Side-chain changes in a minibinder against a Companilactobacillus transcriptional regulator

The target was a transcriptional regulator from Companilactobacillus sp., or possibly one domain of it: MIELSKRKLAYLEELYSDYTNINNLIATRVLELDHPWKQTDENIGGGRSSHISRPQEEIVIKRENDIRLQWLLKLQVAGDKAVEQFTDEQQRMYELKYLSNDYYDWEIVGDIMGCSHTSIYRKRYKFLELLGKQIGYC

The starting binder was: SEEAAEAVKQRIEELMAQPSTEENILELLRLFDEMFRLIQELAAAGDHEAAREFLKEWGYLNAKFRKRNHAWIIRRLRQ

Computed backbone of the complex, before any changes:
Amino acid sequence: MIELSKRKLAYLEELYSDYTNINNLIATRVLELDHPWKQTDENIGGGRSSHISRPQEEIVIKRENDIRLQWLLKLQVAGDKAVEQFTDEQQRMYELKYLSNDYYDWEIVGDIMGCSHTSIYRKRYKFLELLGKQIGYC
Amino acid sequence: SEEAAEAVKQRIEELMAQPSTEENILELLRLFDEMFRLIQELAAAGDHEAAREFLKEWGYLNAKFRKRNHAWIIRRLRQ
């Protein structure tokens, strides 16, 4: 059994946060790779572009080689697998902590759920461990 | 086109104003895919500003949709 360090637990919280927005993160990166508008020089008179039309095969290879996009896709799969395994209690923790616009810390989540502060931090560990298992931390 | 992307966006907004039935959730998933395809067409045509604006709206609506329907999405993932 591998125990999760404090640093890994904090990172798993960041990953859950990214996961709540994962479809947008993936879509944004896909659009950037397919149409790299940021690399175009400022338009002085219109019509001037360094871009050449790219074959579809080159776009697919570029996506497959992009480290950021490939990580986002793996995070999506890992998050899906973690969410799939949630108990009803863990679903409520996820809703309160990550889906609300209230930015609750864990102690407030515990207060809402009727948990002591010690109890909510034990439940937090188990909640984070679900994602940790999917990315190979444990 | 911009007109097509706007029409799909408005359809998404209409369905999101209705009860979250399974039929509506499935149609919304399809519409989000269709809107993204239209956004890619705008970018391919060189209309990058329009593509970025629609992507912002797509992202906002998609996040709202998933937040509202997370229980159904979780059940579907469990199969």

All structures and outcomes here were computed, and none reflects a measured affinity.

When F36M+H70R was applied to the starting binder, the first baseline, predicted binding fell sharply. Binder Phe36, in helix 2, had rested on target Ala27 and Val30, while His70, in helix 3, had touched target Leu99 and hydrogen-bonded to Glu95. The new design could not be placed reliably, leaving the responsible change unknown.

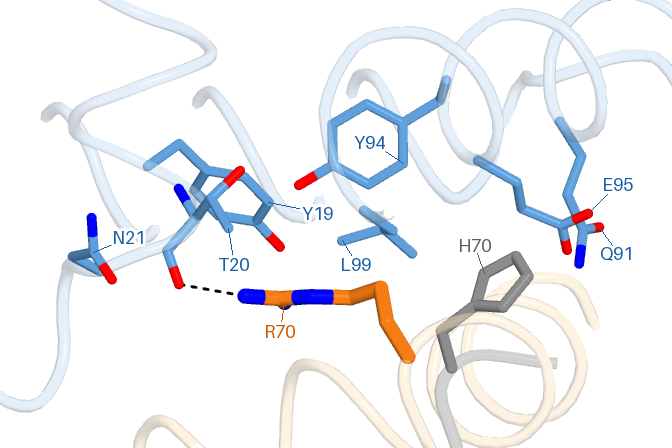
H70R near target Tyr94, Glu95 and Leu99, with the old side chain gray, the new one orange and target residues blue. The close-ups each come from a single predicted structure, whose polar contacts are dashed; a bond that most other predictions lack is treated as absent in the text.

Making K67Y in helix 3 lowered predicted binding. Binder Lys67 had lain against target Leu99 and hydrogen-bonded to its backbone. A rigid ring may be a poor substitute for that flexible, amine-tipped chain, although the modelled complex was too uncertain to tell.

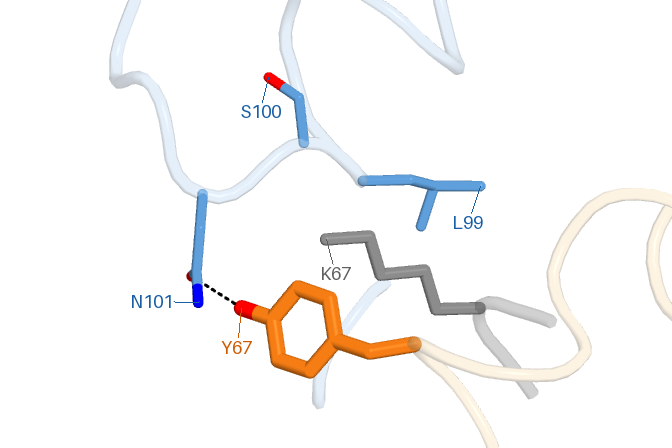
K67Y beside target Leu99, Ser100 and Asn101.

A43E+L77Q left predicted binding far below the baseline. Binder Ala43, in helix 2, had met target His35, and Leu77, in helix 3, had met Asp80 and Glu84. Both changes put polar groups in place of nonpolar contacts, but no dependable binding arrangement emerged to separate their effects.

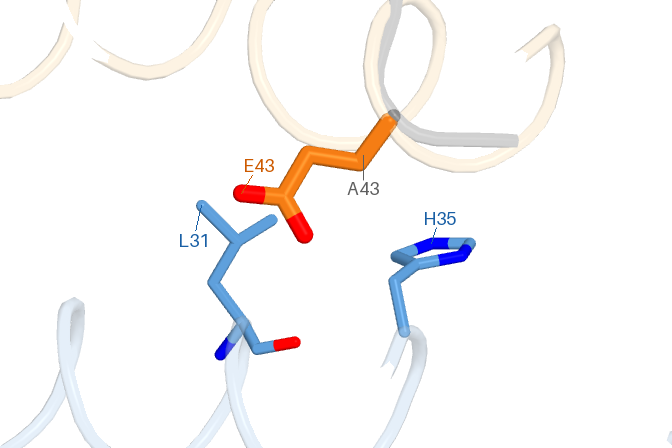
A43E, laid onto the earlier design's pose, near target Leu31 and His35.

With F36A+Q40E in place, predicted binding was much weaker than the baseline's. Alanine removed the binder ring that had covered target Ala27 and Val30. Glutamate replaced the helix 2 amide that had hydrogen-bonded to target Asp34, so repulsion between two acids was plausible. The binder's placement was too doubtful to confirm this.

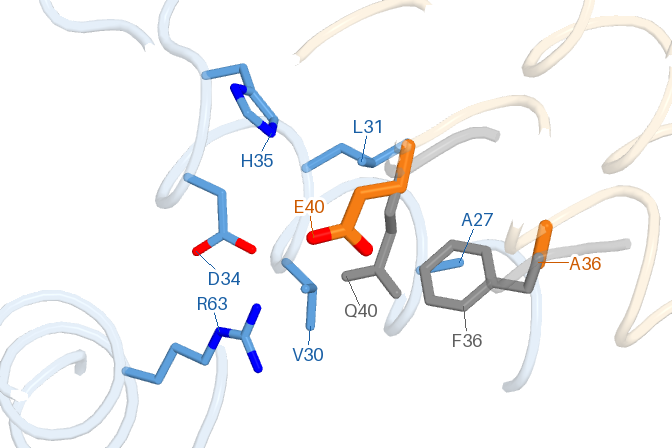
F36A+Q40E near target Ala27, Val30 and Asp34.

When D47Q+R66F was applied, predicted binding rose, and this design became the baseline. Binder loop position 47 had no consistent target contact before or after. In helix 3, Arg66 had touched target Asn23, whereas Phe66 lay against Thr20. Binder Asn62 gained a hydrogen bond to Asn23, and Ile74 lost touch with target Gln91. The contacts pointed toward position 66, but the two changes were not separated.

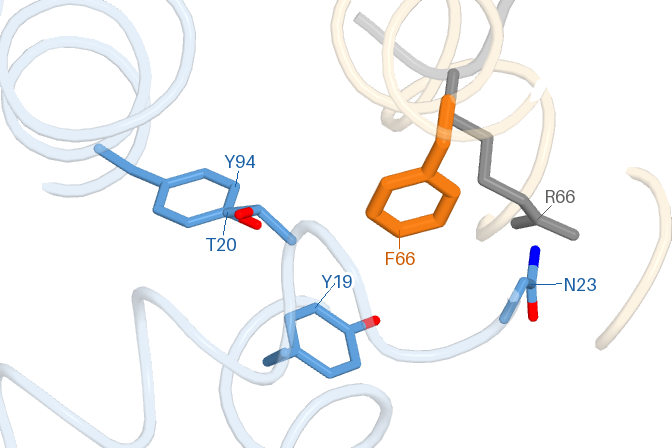
R66F among target Tyr19, Thr20, Asn23 and Tyr94.

Making L55F+F66T reduced predicted binding. In binder helix 3, Phe55 kept leucine's contacts with target Thr28 and Leu31 and added Ala27, but the short Thr66 only grazed target Thr20. Binder Trp58 and Asn62 both lost target Asn23, with Asn62 bonding to Asn24 instead. Binder Phe36 and Ile74 also gained contacts, evidently without making up for the losses.

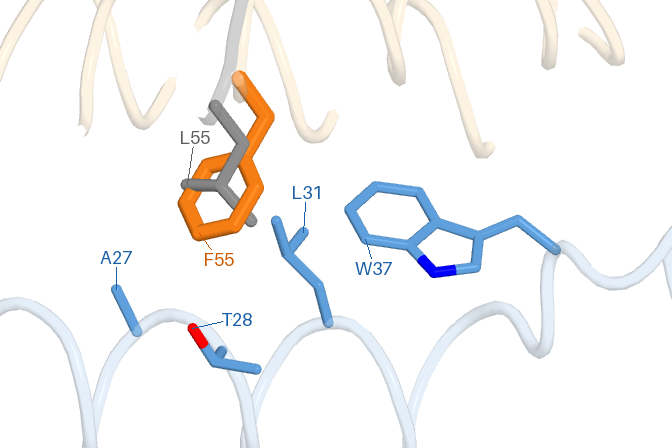
L55F beside target Ala27, Thr28, Leu31 and Trp37.

F36A+K67N put predicted binding far below the baseline, with no trustworthy model of the complex. Besides losing the Phe36 ring, the binder lost Lys67, which in this baseline touched target Leu99 and hydrogen-bonded to Asn101. Asparagine may have been too short to do both, though either change could have caused the drop.

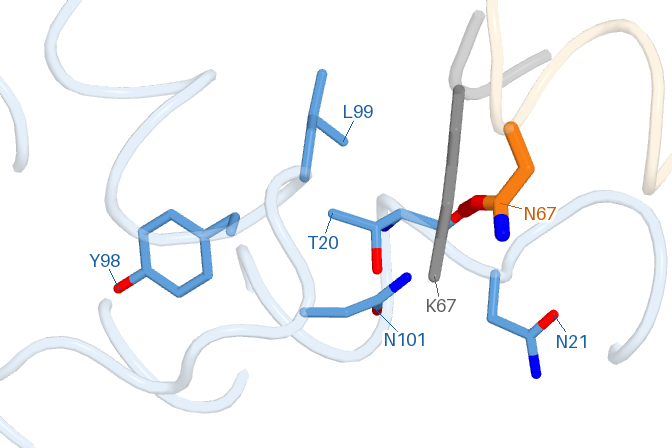
K67N near target Tyr98, Leu99 and Asn101.

With H70F in place, predicted binding was much stronger, and the change was carried forward. Binder His70 had by now been touching target Tyr94 and Leu99, without its original bond to Glu95. Phenylalanine kept both contacts and added Val83 and Gln91. Binder Phe66 also reached Tyr94, while Ile74 traded Val83 for Gln91. This single change suggested that the largely hydrophobic patch suited a nonpolar ring better than a polar imidazole.

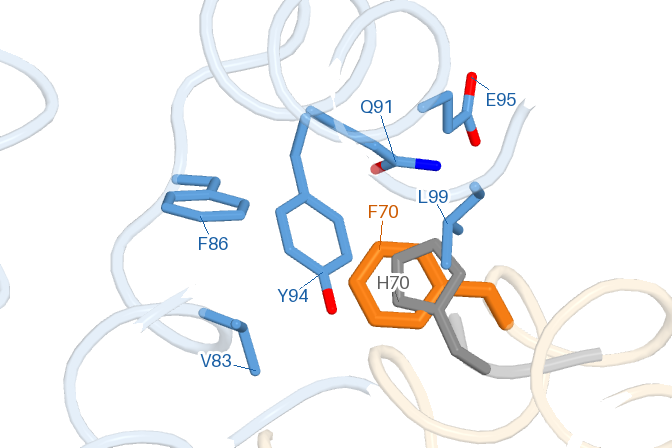
H70F among target Val83, Gln91, Tyr94 and Leu99.

When K67L+L77K was applied, predicted binding dropped steeply. Binder Lys67 had touched target Leu99, and Leu77 had touched Asp80. A lysine near target Asp80 and Glu84 might have offered favorable charge pairing, yet the pair of changes yielded no credible docking. This was also another loss involving replacement of Lys67.

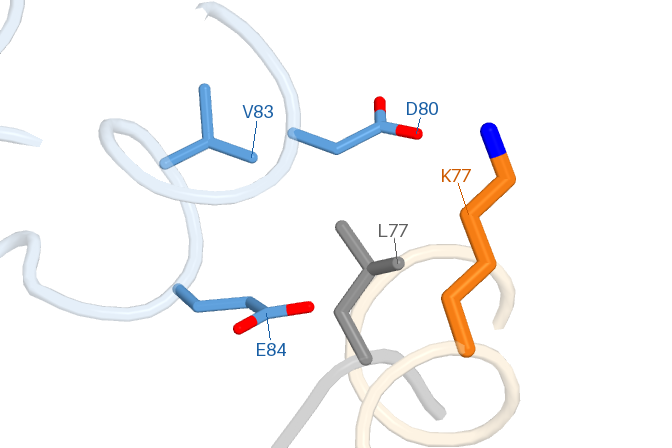
L77K near target Asp80, Val83 and Glu84.

Making Q40H+F66R lowered predicted binding. Binder His40, like the glutamine before it, hydrogen-bonded to target Asp34 and His35, and it also pressed against them and Leu31. Phe66 had spanned target Tyr19, Thr20, Tyr94 and Leu99, whereas Arg66 only brushed Tyr19, Thr20 and Asn23. Lost hydrophobic coverage was one possible cause, but neither change was isolated here.

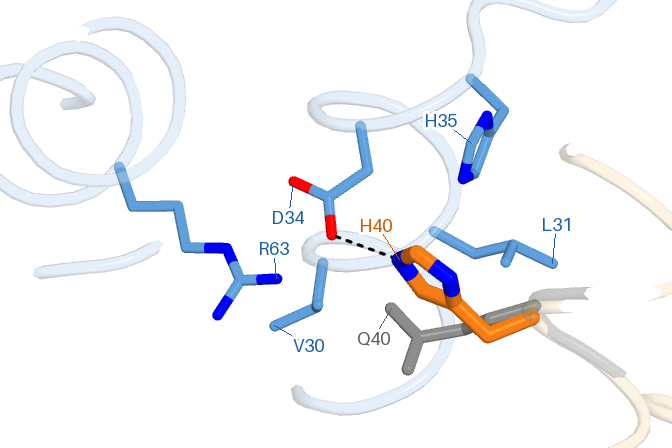
Q40H beside target Leu31, Asp34 and His35.

R52H+A63L raised predicted binding above the baseline, and both changes, in helix 3, were kept. Binder His52 lay against target Trp37, as arginine had. Ala63 had made no lasting contact, but the longer leucine reached target Thr20. Binder Leu55 also regained target Leu31, and Ile74 picked up Val83 and Phe86. Added nonpolar contact may explain the gain, although the credit belonged to the pair.

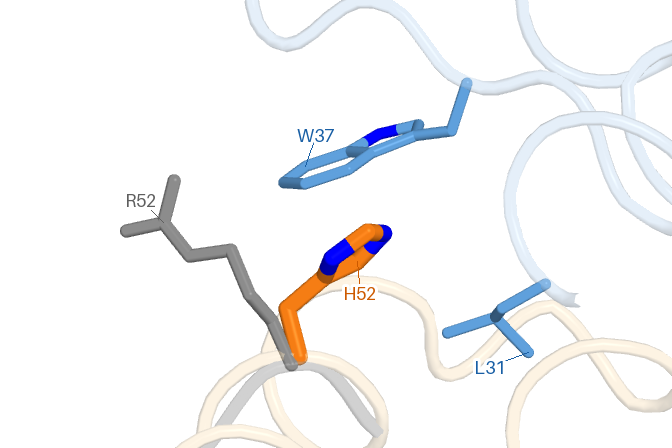
R52H beside target Leu31 and Trp37.

With F36K in place, predicted binding was about the same, and the baseline stayed. Binder Lys36 only skimmed target Ala27 and lost Val30. Meanwhile Gln40 switched its hydrogen bond from target Asp34 to His35, and Leu55 reached Ala27. The ring thus appeared dispensable in this baseline, which cautioned against blaming position 36 alone for the earlier losses.

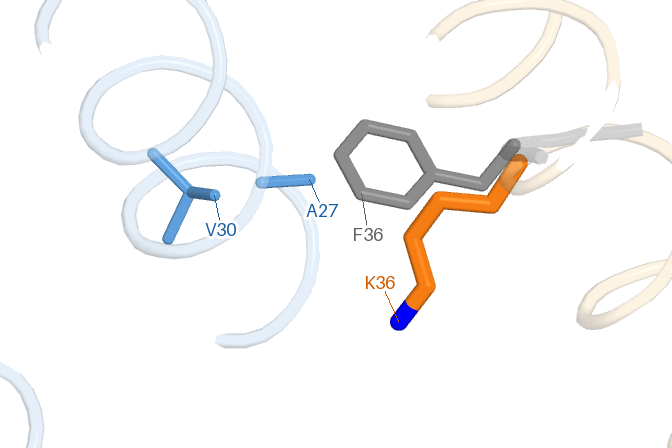
F36K near target Ala27 and Val30.

When E49L+L55M was applied, predicted binding stayed flat, and neither change was kept. Binder position 49, in helix 3, touched target Trp37 as either glutamate or leucine. Met55 retained target Thr28 and Leu31 and added Ala27, and binder Gln40 gained a hydrogen bond to His35. Flexible, nonpolar methionine seemed a reasonable stand-in for leucine.

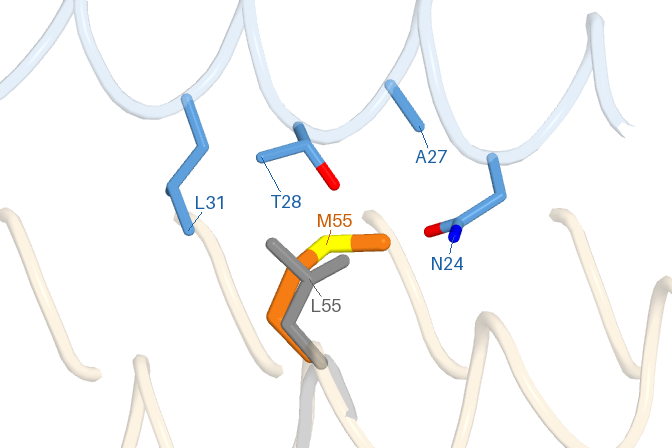
L55M among target Asn24, Ala27, Thr28 and Leu31.

Making N62S left predicted binding essentially unchanged, so the baseline held. The shorter binder serine gave up the hydrogen bond to target Asn23 and kept only faint contact. That bond apparently contributed little, perhaps because water could satisfy the same groups.

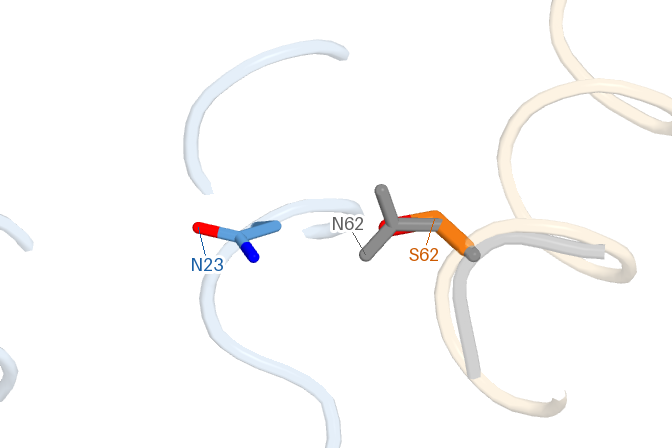
N62S beside target Asn23.

F66R alone left predicted binding level with the baseline and was not adopted. Binder Arg66 lost target Tyr94 and Leu99, but hydrogen-bonded to the backbone of Tyr19 and Thr20 and touched Asn23. Binder Asn62 and Lys67 gained contacts with target Asn23 and Thr20 respectively, while Phe70 lost Gln91. The backbone bonds, absent from the earlier Q40H+F66R design, may have offset the missing ring. Phenylalanine was therefore not essential in this setting.

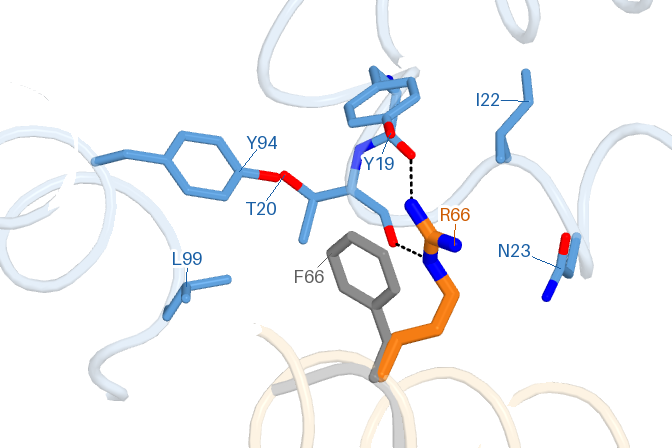
F66R among target Tyr19, Thr20, Asn23, Tyr94 and Leu99.

With H52E in place, predicted binding was similar to the baseline's, and histidine was retained. Binder Glu52 still lay against target Trp37, now hydrogen-bonded to it, and formed a salt bridge with Lys38. The cost of stripping water from charged groups may have cancelled the benefit.

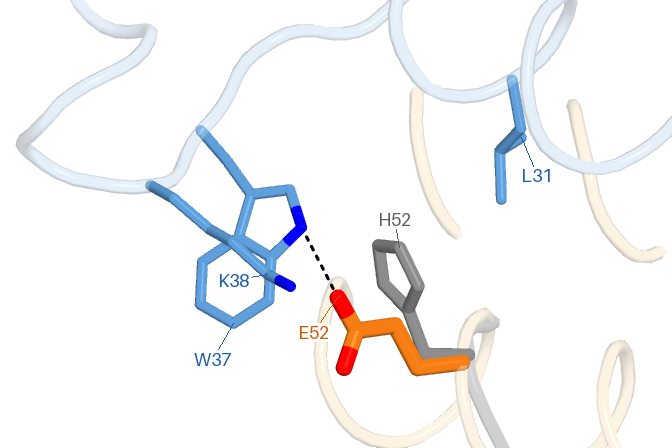
H52E near target Leu31, Trp37 and Lys38.

When F36M+L55Y was applied, predicted binding fell sharply, and the pair was dropped. Binder Met36 made only marginal contact with target Ala27 and lost Val30. Tyr55 kept target Leu31 but exchanged Thr28 for Ala27. Since a similar loss of contact had been tolerated with Lys36, the bulky, hydroxyl-bearing tyrosine was the likelier cause, though it was never tested alone.

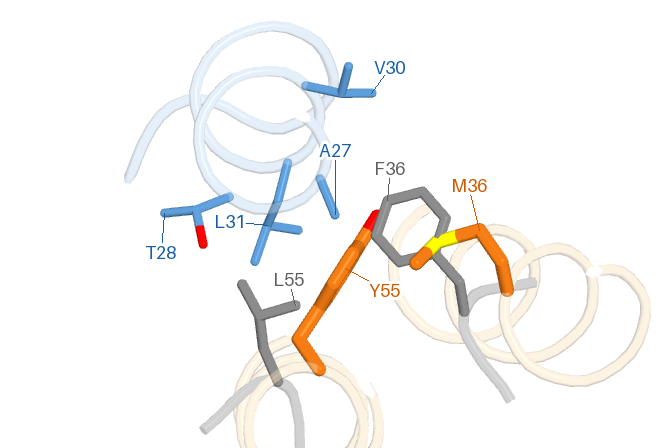
F36M+L55Y near target Ala27, Thr28, Val30 and Leu31.

The best design overall carried D47Q+R52H+A63L+R66F+H70F. It had a confidently modelled interface and was predicted to bind far better than the starting binder.

Its sequence was: SEEAAEAVKQRIEELMAQPSTEENILELLRLFDEMFRLIQELAAAGQHEAAHEFLKEWGYLNLKFFKRNFAWIIRRLRQ

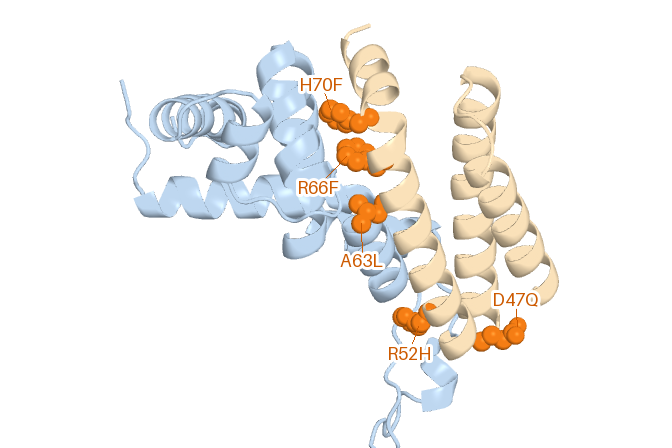
The final complex, with the target pale blue, the binder pale orange and side chains that differ from the start as orange spheres.

The predictions favored nonpolar contact along binder helix 3, most clearly Phe70 against target Val83, Gln91, Tyr94 and Leu99, with Ile74 alongside. They also favored, within paired changes, Leu63 against target Thr20 and Phe66 spanning Tyr19, Thr20, Tyr94 and Leu99. Arginine could serve at 66 when it reached the target backbone. Binder Lys67, touching target Leu99 and bonding to Asn101, was best left alone, since every design replacing it fared worse. Position 55 suited leucine or methionine against target Thr28 and Leu31, while both designs with a ring there lost ground.

The predictions were more permissive at binder positions 49 and 52, beside target Trp37, and at 62, where removing a hydrogen bond made little difference. Position 36 tolerated lysine, though alanine and methionine appeared only in losing pairs. On similarly paired evidence, the predictions favored keeping binder Gln40, Ala43 and Leu77, and avoiding acids at 40 and 43, threonine at 66, arginine at 70 and polar side chains at 77.